Client: How does this antibody Fv sit on its target, a helix-turn-helix domain-containing protein from unclassified Chloroflexota?

Target: MQKRIKIKDIASYCMVSKTTVRRWIENGKLRAIRLPSGHYRINRVDYRRFLESCEIPLTGSSFGSKSKEERG

Starting design: VH: QVQLQQSGPELVKPGVSVKISCKASGYNFTNYLLYWVKQRPGQGLEWIGWIYPRNGKTKYNEKFKGKATLTADTSSSTASMQLSSLTSEDSAVYFCARLNVRVLKYWGQGTSVTVSS VL: DIVLTQSPASLAVSLGQRATISCRASESLSLDSIEGLNWYQQKPGQPPKLLIYRADFLQSGIPARFSGSGSRTDFTLTINPVEADDVATYYCQQSLDFEATFGSGTKLEIK

The predicted pose of the binder on its target:
């Protein structure tokens, strides 16, 4: 069984908030499966298509994020 | 569609400076990091630095501090790199490339700089 | 600074066989559950071309005979089967942060 991807992982890779990823799902930009718990999961095919079809601009927060401040 | 068009080949003497350019089209120039990458003949790829055109912020590979200066002109959607005090070690092809998320997805065609004695 | 060491420096493989290229990082390239490692192909006179991102995601338009694997510090690019069009130099590149360090490169040839 291929591992499904969590919103947190997408947010971390794309350098955006989890709220932004939820907005992508709600607006139909990113296809997701809703688990009985209410959490979202994204399969790899849908994630790959999203990453290749969308241009994600940097923002000041993404660029200067505290979680990334020691890296340069 | 995203395009990065670089300026033409340069043949220059040692000790002078050269400025090469990268004109962007097909996207909002201010929203993405633009990288410069060096490749000497028969050798690997070496990142030089990046510029964020929205505010002009730069980051340089330590190896290129003092050698390369990156600028961006948002009115013309053009990024430039100036290489100073040229030596034969600066003879290379130089690429500009735009970051998309975490990949250098879009590349210019490269600019050949030849430093001849 | 992150250093990426590729092996071998050059590789000769018969048509139809498997090519395996390694990339080792001096620091872990893992962030949460993601891997910040990309693979590029470069032919003479051309800019690099993205093959694989996030260690094992195949870029659109790249043949399925290319695959990536690995985590943390050890990564592999596999070409199976090797075709004549695959003669090129291959580079890994760390994407954990904005310092775009490239590996030393691996030249693939057909024997």
């Amino acid at each position: 069984m291929q591992k499904r991807i969590k919103i947190k992982d997408i947010a971390s890779y794309c350098m955006v908030s989890k709220t932004t990823v939820r907005r992508w799902i709600e607006n139909g930009k990113l296809r997701a499966i809703r688990l009985p718990s209410g959490h979202y999961r994204i399969n790899r095919v849908d994630y790959r298509r999203f990453l290749e079809s969308c241009e994600i601009p940097l923002t000041g927060s993404s660029f200067g994020s505290k979680s990334k401040e020691e890296r340069g | 569609q995203v395009q990065l068009q670089q300026s033409g080949p340069e043949l220059v003497k040692p000790g002078v400076s050269v400025k090469i350019s990268c004109k962007a089209s097909g996207y909002n120039f201010t929203n993405y990091l633009l990288y410069w990458v060096k490749q000497r003949p028969g050798q690997g790829l070496e990142w030089i630095g990046w510029i964020y055109p929205r505010n002009g912020k730069t980051k340089y590979n330590e190896k290129f501090k003092g050698k390369a200066t990156l600028t961006a002109d948002t009115s013309s959607s053009t990024a430039s790199m100036q290489l100073s005090s040229l030596t034969s070690e600066d003879s290379a092809v130089y690429f500009c490339a735009r970051l998309n998320v975490r990949v250098l997805k879009y590349w210019g065609q490269g600019t050949s700089v030849t430093v001849s004695s | 600074d992150i250093v990426l060491t590729q092996s071998p420096a050059s590789l000769a493989v018969s048509l139809g066989q498997r090519a395996t290229i390694s990339c080792r990082a001096s620091e872990s390239l893992s962030l949460d559950s993601i891997e910040g490692l990309n693979w590029y192909q470069q032919k003479p006179g051309q800019p690099p071309k993205l093959l694989i991102y996030r260690a094992d995601f195949l870029q659109s338009g790249i043949p399925a005979r290319f695959s990536g694997s690995g985590s943390r510090t050890d990564f592999t690019l596999t070409i199976n089967p090797v075709e004549a069009d695959d003669v090129a130099t291959y580079y890994c590149q760390q994407s954990l942060d904005f310092e775009a360090t490239f590996g030393s490169g691996t030249k693939l040839e057909i024997k």

Consultant: The heavy chain (HC) covers the target's E55–L58 loop and F63, and its CDR-H3 reaches Y13. The light chain (LC) meets the helical stretches D9–Y13 and R44–E52. Every structure and outcome here is a computed prediction rather than a laboratory measurement. Numbering runs sequentially along each chain; binder residues carry HC or LC, and target residues have no prefix.

Client: HC R54, in CDR-H2, only grazes L58. What would you expect from HC R54K?

Consultant: Expect roughly unchanged binding. Lysine keeps the positive charge and the faint contact, so the target probably sees little difference. The starting design stays.

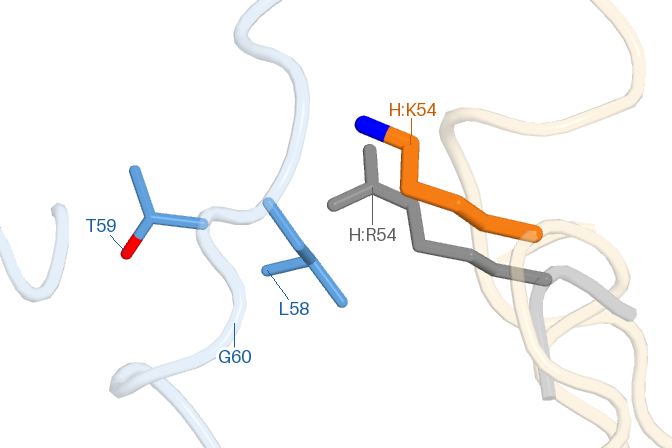
HC R54K near target L58, T59 and G60, with the old side chain gray, the new one orange and the target blue. Here and below, any dashes link polar atoms that lie close in one sampled model; only those that persist from model to model count as bonds in the text.

Client: HC W50 rests against F63, while LC D56 forms a salt bridge and a backbone hydrogen bond with R44. Which binds more tightly, HC W50V/LC D56Q or the starting design?

Consultant: The starting design, by a large predicted margin. The mutant has no reliable placement on the target. Valine lacks the broad aromatic face and glutamine lacks the negative charge, so either substitution, or both, could be responsible.

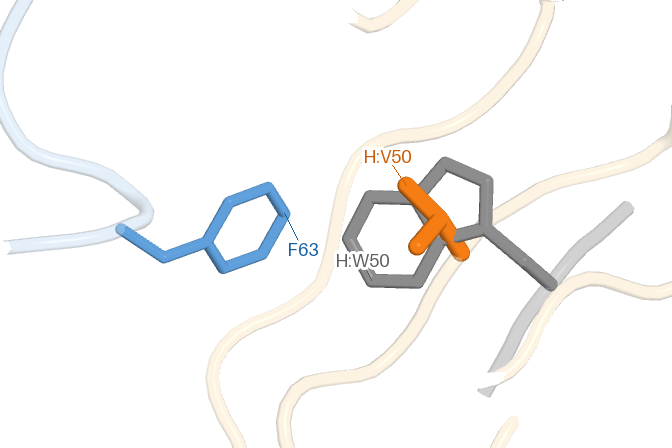
HC W50V beside target F63.

Client: LC D97, in CDR-L3, makes no lasting contact. Would LC D97Q make the binder better?

Consultant: Probably not; it looks unchanged, and isn't kept. Glutamine also stays free of the target. Elsewhere, HC Y52 loses its hydrogen bond to the L58 backbone and LC F57 leaves R48, at no apparent cost.

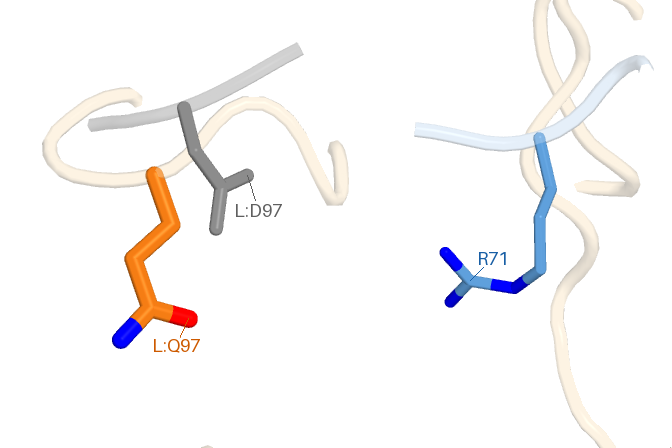
LC D97Q with target R71.

Client: LC D32 hydrogen-bonds to S12, and LC F57 lies against R44, Y47 and R48. Is LC D32N/LC F57V likely to make the binder stickier?

Consultant: No, likely less sticky, so we drop it. Its position on the target is too uncertain to read contacts from. Losing a charge or an aromatic ring might hurt, but this mutant can't separate the effects.

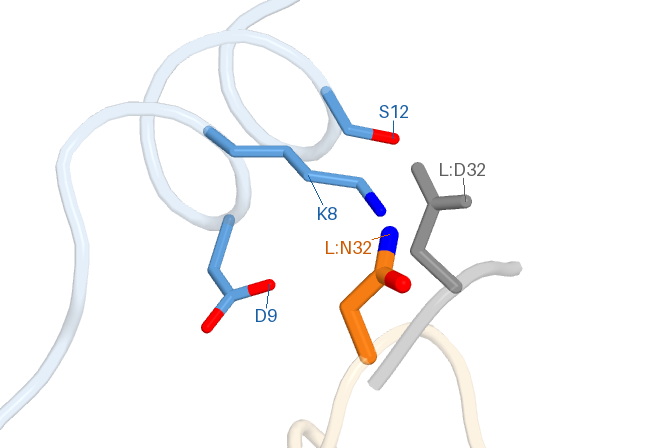
LC D32N near target K8, D9 and S12.

Client: HC N100, in CDR-H3, brushes L51, C54, E55 and I56. Does HC N100H impair binding?

Consultant: No, it improves predicted binding and becomes the best design so far. Histidine hydrogen-bonds to the L51 backbone, while HC Y32 replaces HC Y106 as a hydrogen-bond partner of E55. The larger polar ring plausibly spans a gap that asparagine leaves open.

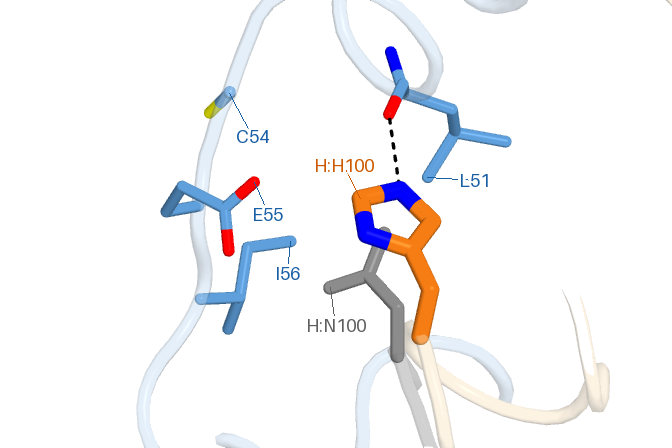
HC N100H among target L51, C54, E55 and I56.

Client: Back at HC R54, with its glancing contact on L58, does HC R54M make a weaker binder?

Consultant: Not weaker, just equivalent in the prediction, so arginine stays. Methionine makes no consistent contact. With lysine also tolerated, neither arginine's shape nor its charge seems important here.

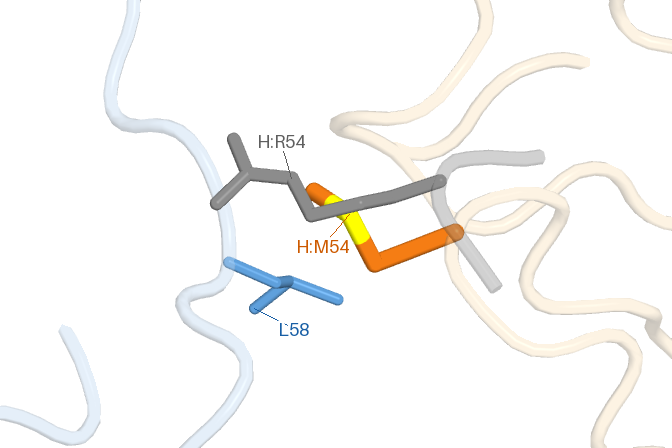
HC R54M near target L58.

Client: HC Y52 touches L58 and F63 and hydrogen-bonds to the L58 backbone. LC S60 bonds to E52 through backbone. What would you expect from HC Y52I/LC S60R?

Consultant: Expect weaker binding than the best design so far. Isoleucine still touches L58 and F63 but cannot supply the hydrogen bond. Arginine keeps the backbone bond and leans on E52 without forming a salt bridge. The lost ring or the added bulk may be the cause, though neither is isolated.

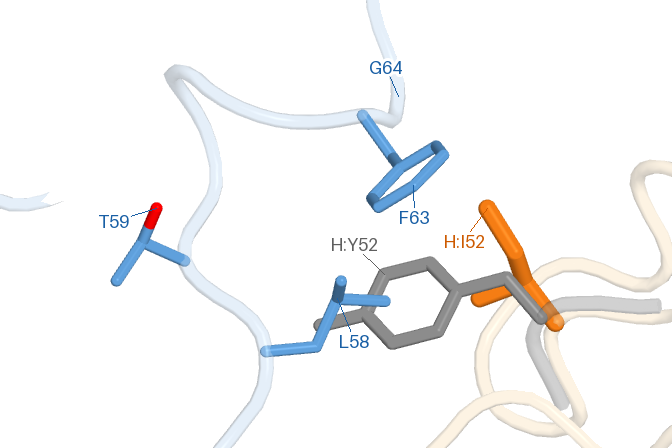
HC Y52I with target L58, T59, F63 and G64.

Client: In CDR-H1, HC N31 touches P57 and pairs backbone to backbone with L58. HC Y32 lies along E55, I56 and P57, hydrogen-bonding to E55. Which binds more tightly, HC N31Y/HC Y32F or the best design so far?

Consultant: The mutant is predicted to, and both substitutions carry forward. These positions keep their contacts, except for the hydroxyl's bond to E55. HC H100 now lies against E55 and trades the L51 backbone for hydrogen bonds to the C54 and I56 backbone. That closer hold on the loop may explain the gain, which belongs to the pair for now.

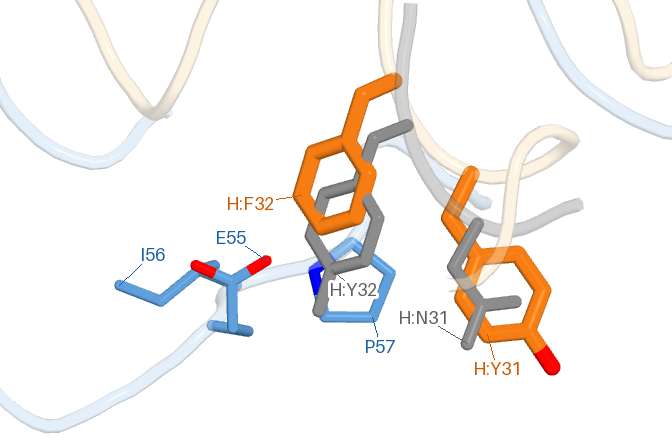
HC N31Y/HC Y32F along target E55, I56 and P57.

Client: LC Q59, in CDR-L2, just skims E52. Would LC Q59K make the binder better?

Consultant: Probably, yes, and it becomes the best design so far. Lysine only skims E52 too, so the contacts don't explain it. Longer-range attraction to the glutamate is one possibility.

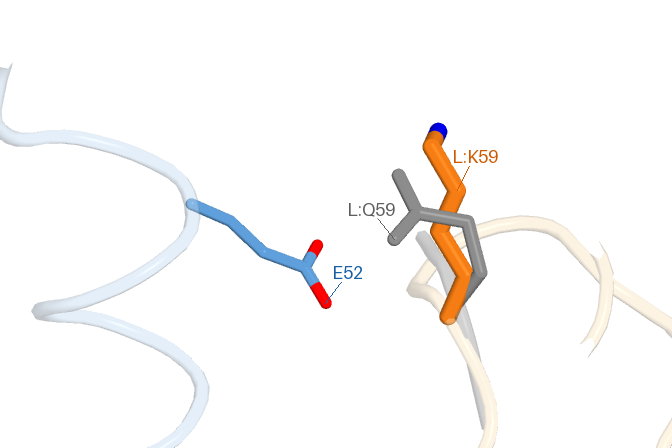
LC Q59K near target E52.

Client: HC Y31 sits against P57, its backbone bonded to L58. Is the reversion HC Y31N likely to make the binder stickier?

Consultant: No, likely unchanged, and tyrosine stays. Asparagine makes the same contacts, and the backbone bond needs no particular side chain. This points to HC Y32F as the source of the pair's gain, although the design has since acquired LC Q59K.

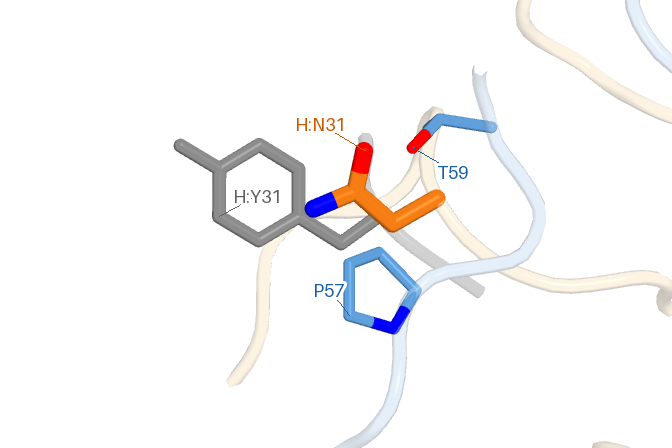
HC Y31N beside target P57 and T59.

Client: HC R102, in CDR-H3, hydrogen-bonds to the backbone of S12 and Y13 and lies against Y13 and M15. Does HC R102M impair binding?

Consultant: Yes, predicted binding is badly impaired, with no dependable arrangement of the complex, so arginine stays. Methionine is long but has no side-chain hydrogen-bond donors. Arginine probably anchors this loop by reaching backbone carbonyls at the end of the target helix.

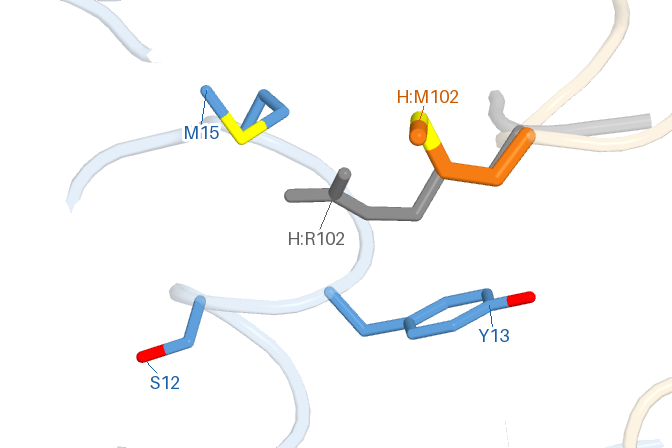
HC R102M with target S12, Y13 and M15.

Client: LC D32 now nestles against S12 as well as hydrogen-bonding to it. Does LC D32N on its own make a weaker binder?

Consultant: Yes, a much weaker one by prediction, and it is discarded. Asparagine keeps the S12 bond and touches D9. Farther away, LC D56 loses its backbone bond to R44, and LC R54 no longer sits near that like charge. The local contacts don't explain so large a drop; aspartate's charge may help position the light-chain loops. This substitution could also account for the earlier loss with LC F57V.

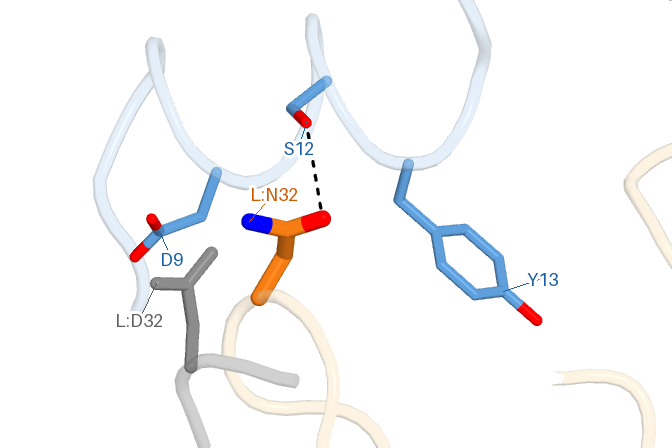
LC D32N near target D9, S12 and Y13, with the old binder overlaid on the new pose.

Client: LC D97 still has no regular partner on the target. What would you expect from LC D97T?

Consultant: Expect roughly unchanged binding, so aspartate stays. Threonine picks up a contact with K68, in the target's tail, which seems too peripheral to matter.

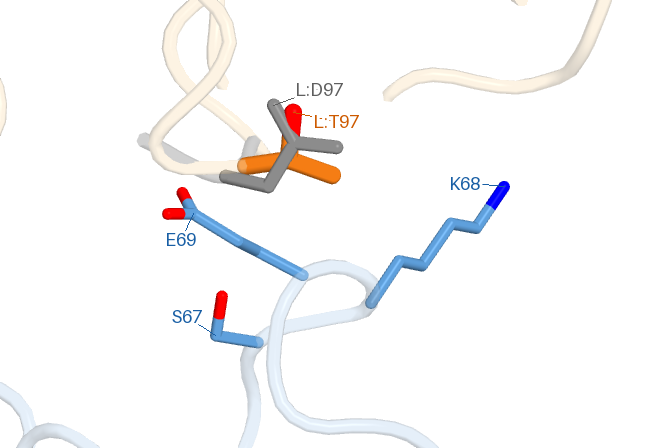
LC D97T near target S67, K68 and E69.

Client: Its neighbor LC L96 also stays clear of the target. Which binds more tightly, LC L96K or the best design so far?

Consultant: Neither; they look equivalent in the prediction, and leucine stays. Lysine finds no partner either, presumably because the target is out of reach.

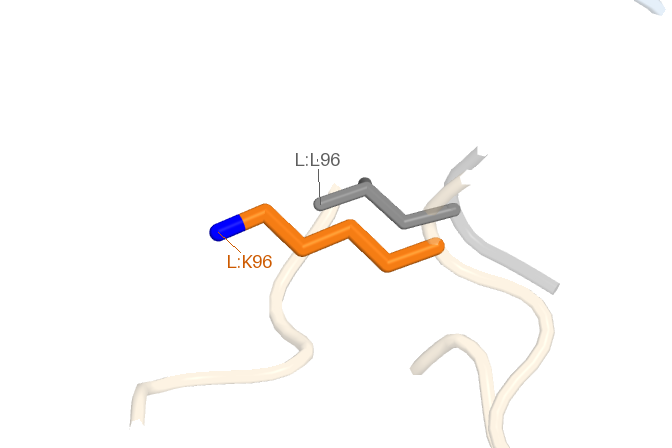
LC L96K, with no target residue close enough to draw.

Client: HC F32 lies along E55, I56 and P57. Would HC F32R make the binder better?

Consultant: Probably not; it looks far worse. Arginine gains a salt bridge to E55 and a bond to its backbone, and still touches P57, but leaves I56. HC H100 loses its E55 contact and I56 bond and returns to the L51 backbone, while HC V101 shifts from I56 to L51. The new charge pair apparently can't repay the disrupted fit around I56.

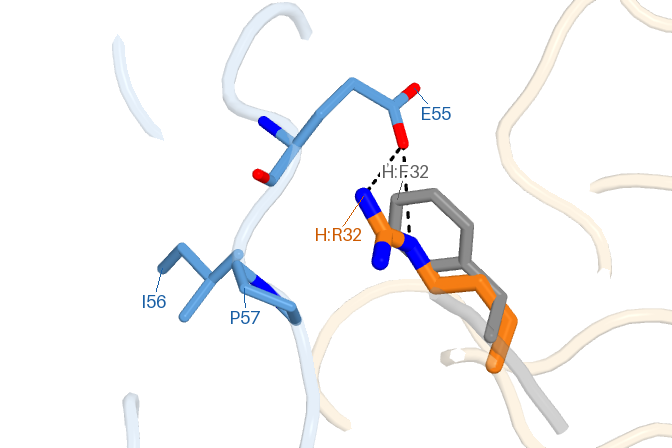
HC F32R along target E55, I56 and P57.

Client: Which design is best overall, then?

Consultant: The one carrying HC N31Y/HC Y32F/HC N100H/LC Q59K. It is predicted to bind far better than the start, with a confidently modelled interface.

Final design: VH: QVQLQQSGPELVKPGVSVKISCKASGYNFTYFLLYWVKQRPGQGLEWIGWIYPRNGKTKYNEKFKGKATLTADTSSSTASMQLSSLTSEDSAVYFCARLHVRVLKYWGQGTSVTVSS VL: DIVLTQSPASLAVSLGQRATISCRASESLSLDSIEGLNWYQQKPGQPPKLLIYRADFLKSGIPARFSGSGSRTDFTLTINPVEADDVATYYCQQSLDFEATFGSGTKLEIK

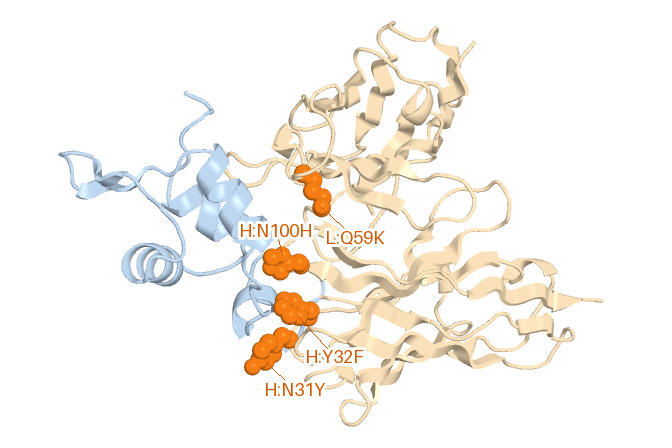
The whole final complex, with the target pale blue, the binder pale orange and side chains that differ from the start as orange spheres.

Client: What does this target want from a binder?

Consultant: The predictions favor a close fit along the C54–L58 loop, with an aromatic ring at HC 32, apparently best as phenylalanine, and histidine at HC 100 to bond to the backbone. At the S12–Y13 helix end, they favor arginine at HC 102 and aspartate at LC 32. Lysine at LC 59, near E52, also helps, for uncertain reasons.

HC W50 and HC Y52 against F63, LC D56 paired with R44, LC F57 along R44–L51 and the small LC S60 by E52 are sensible to keep, though they were changed only in pairs. HC 31, HC 54, LC 96 and LC 97 tolerate the substitutions tried.

The predictions argue against neutralizing HC R102 or LC D32, even with a similarly shaped side chain, and against giving up the fit around I56 for a salt bridge to E55.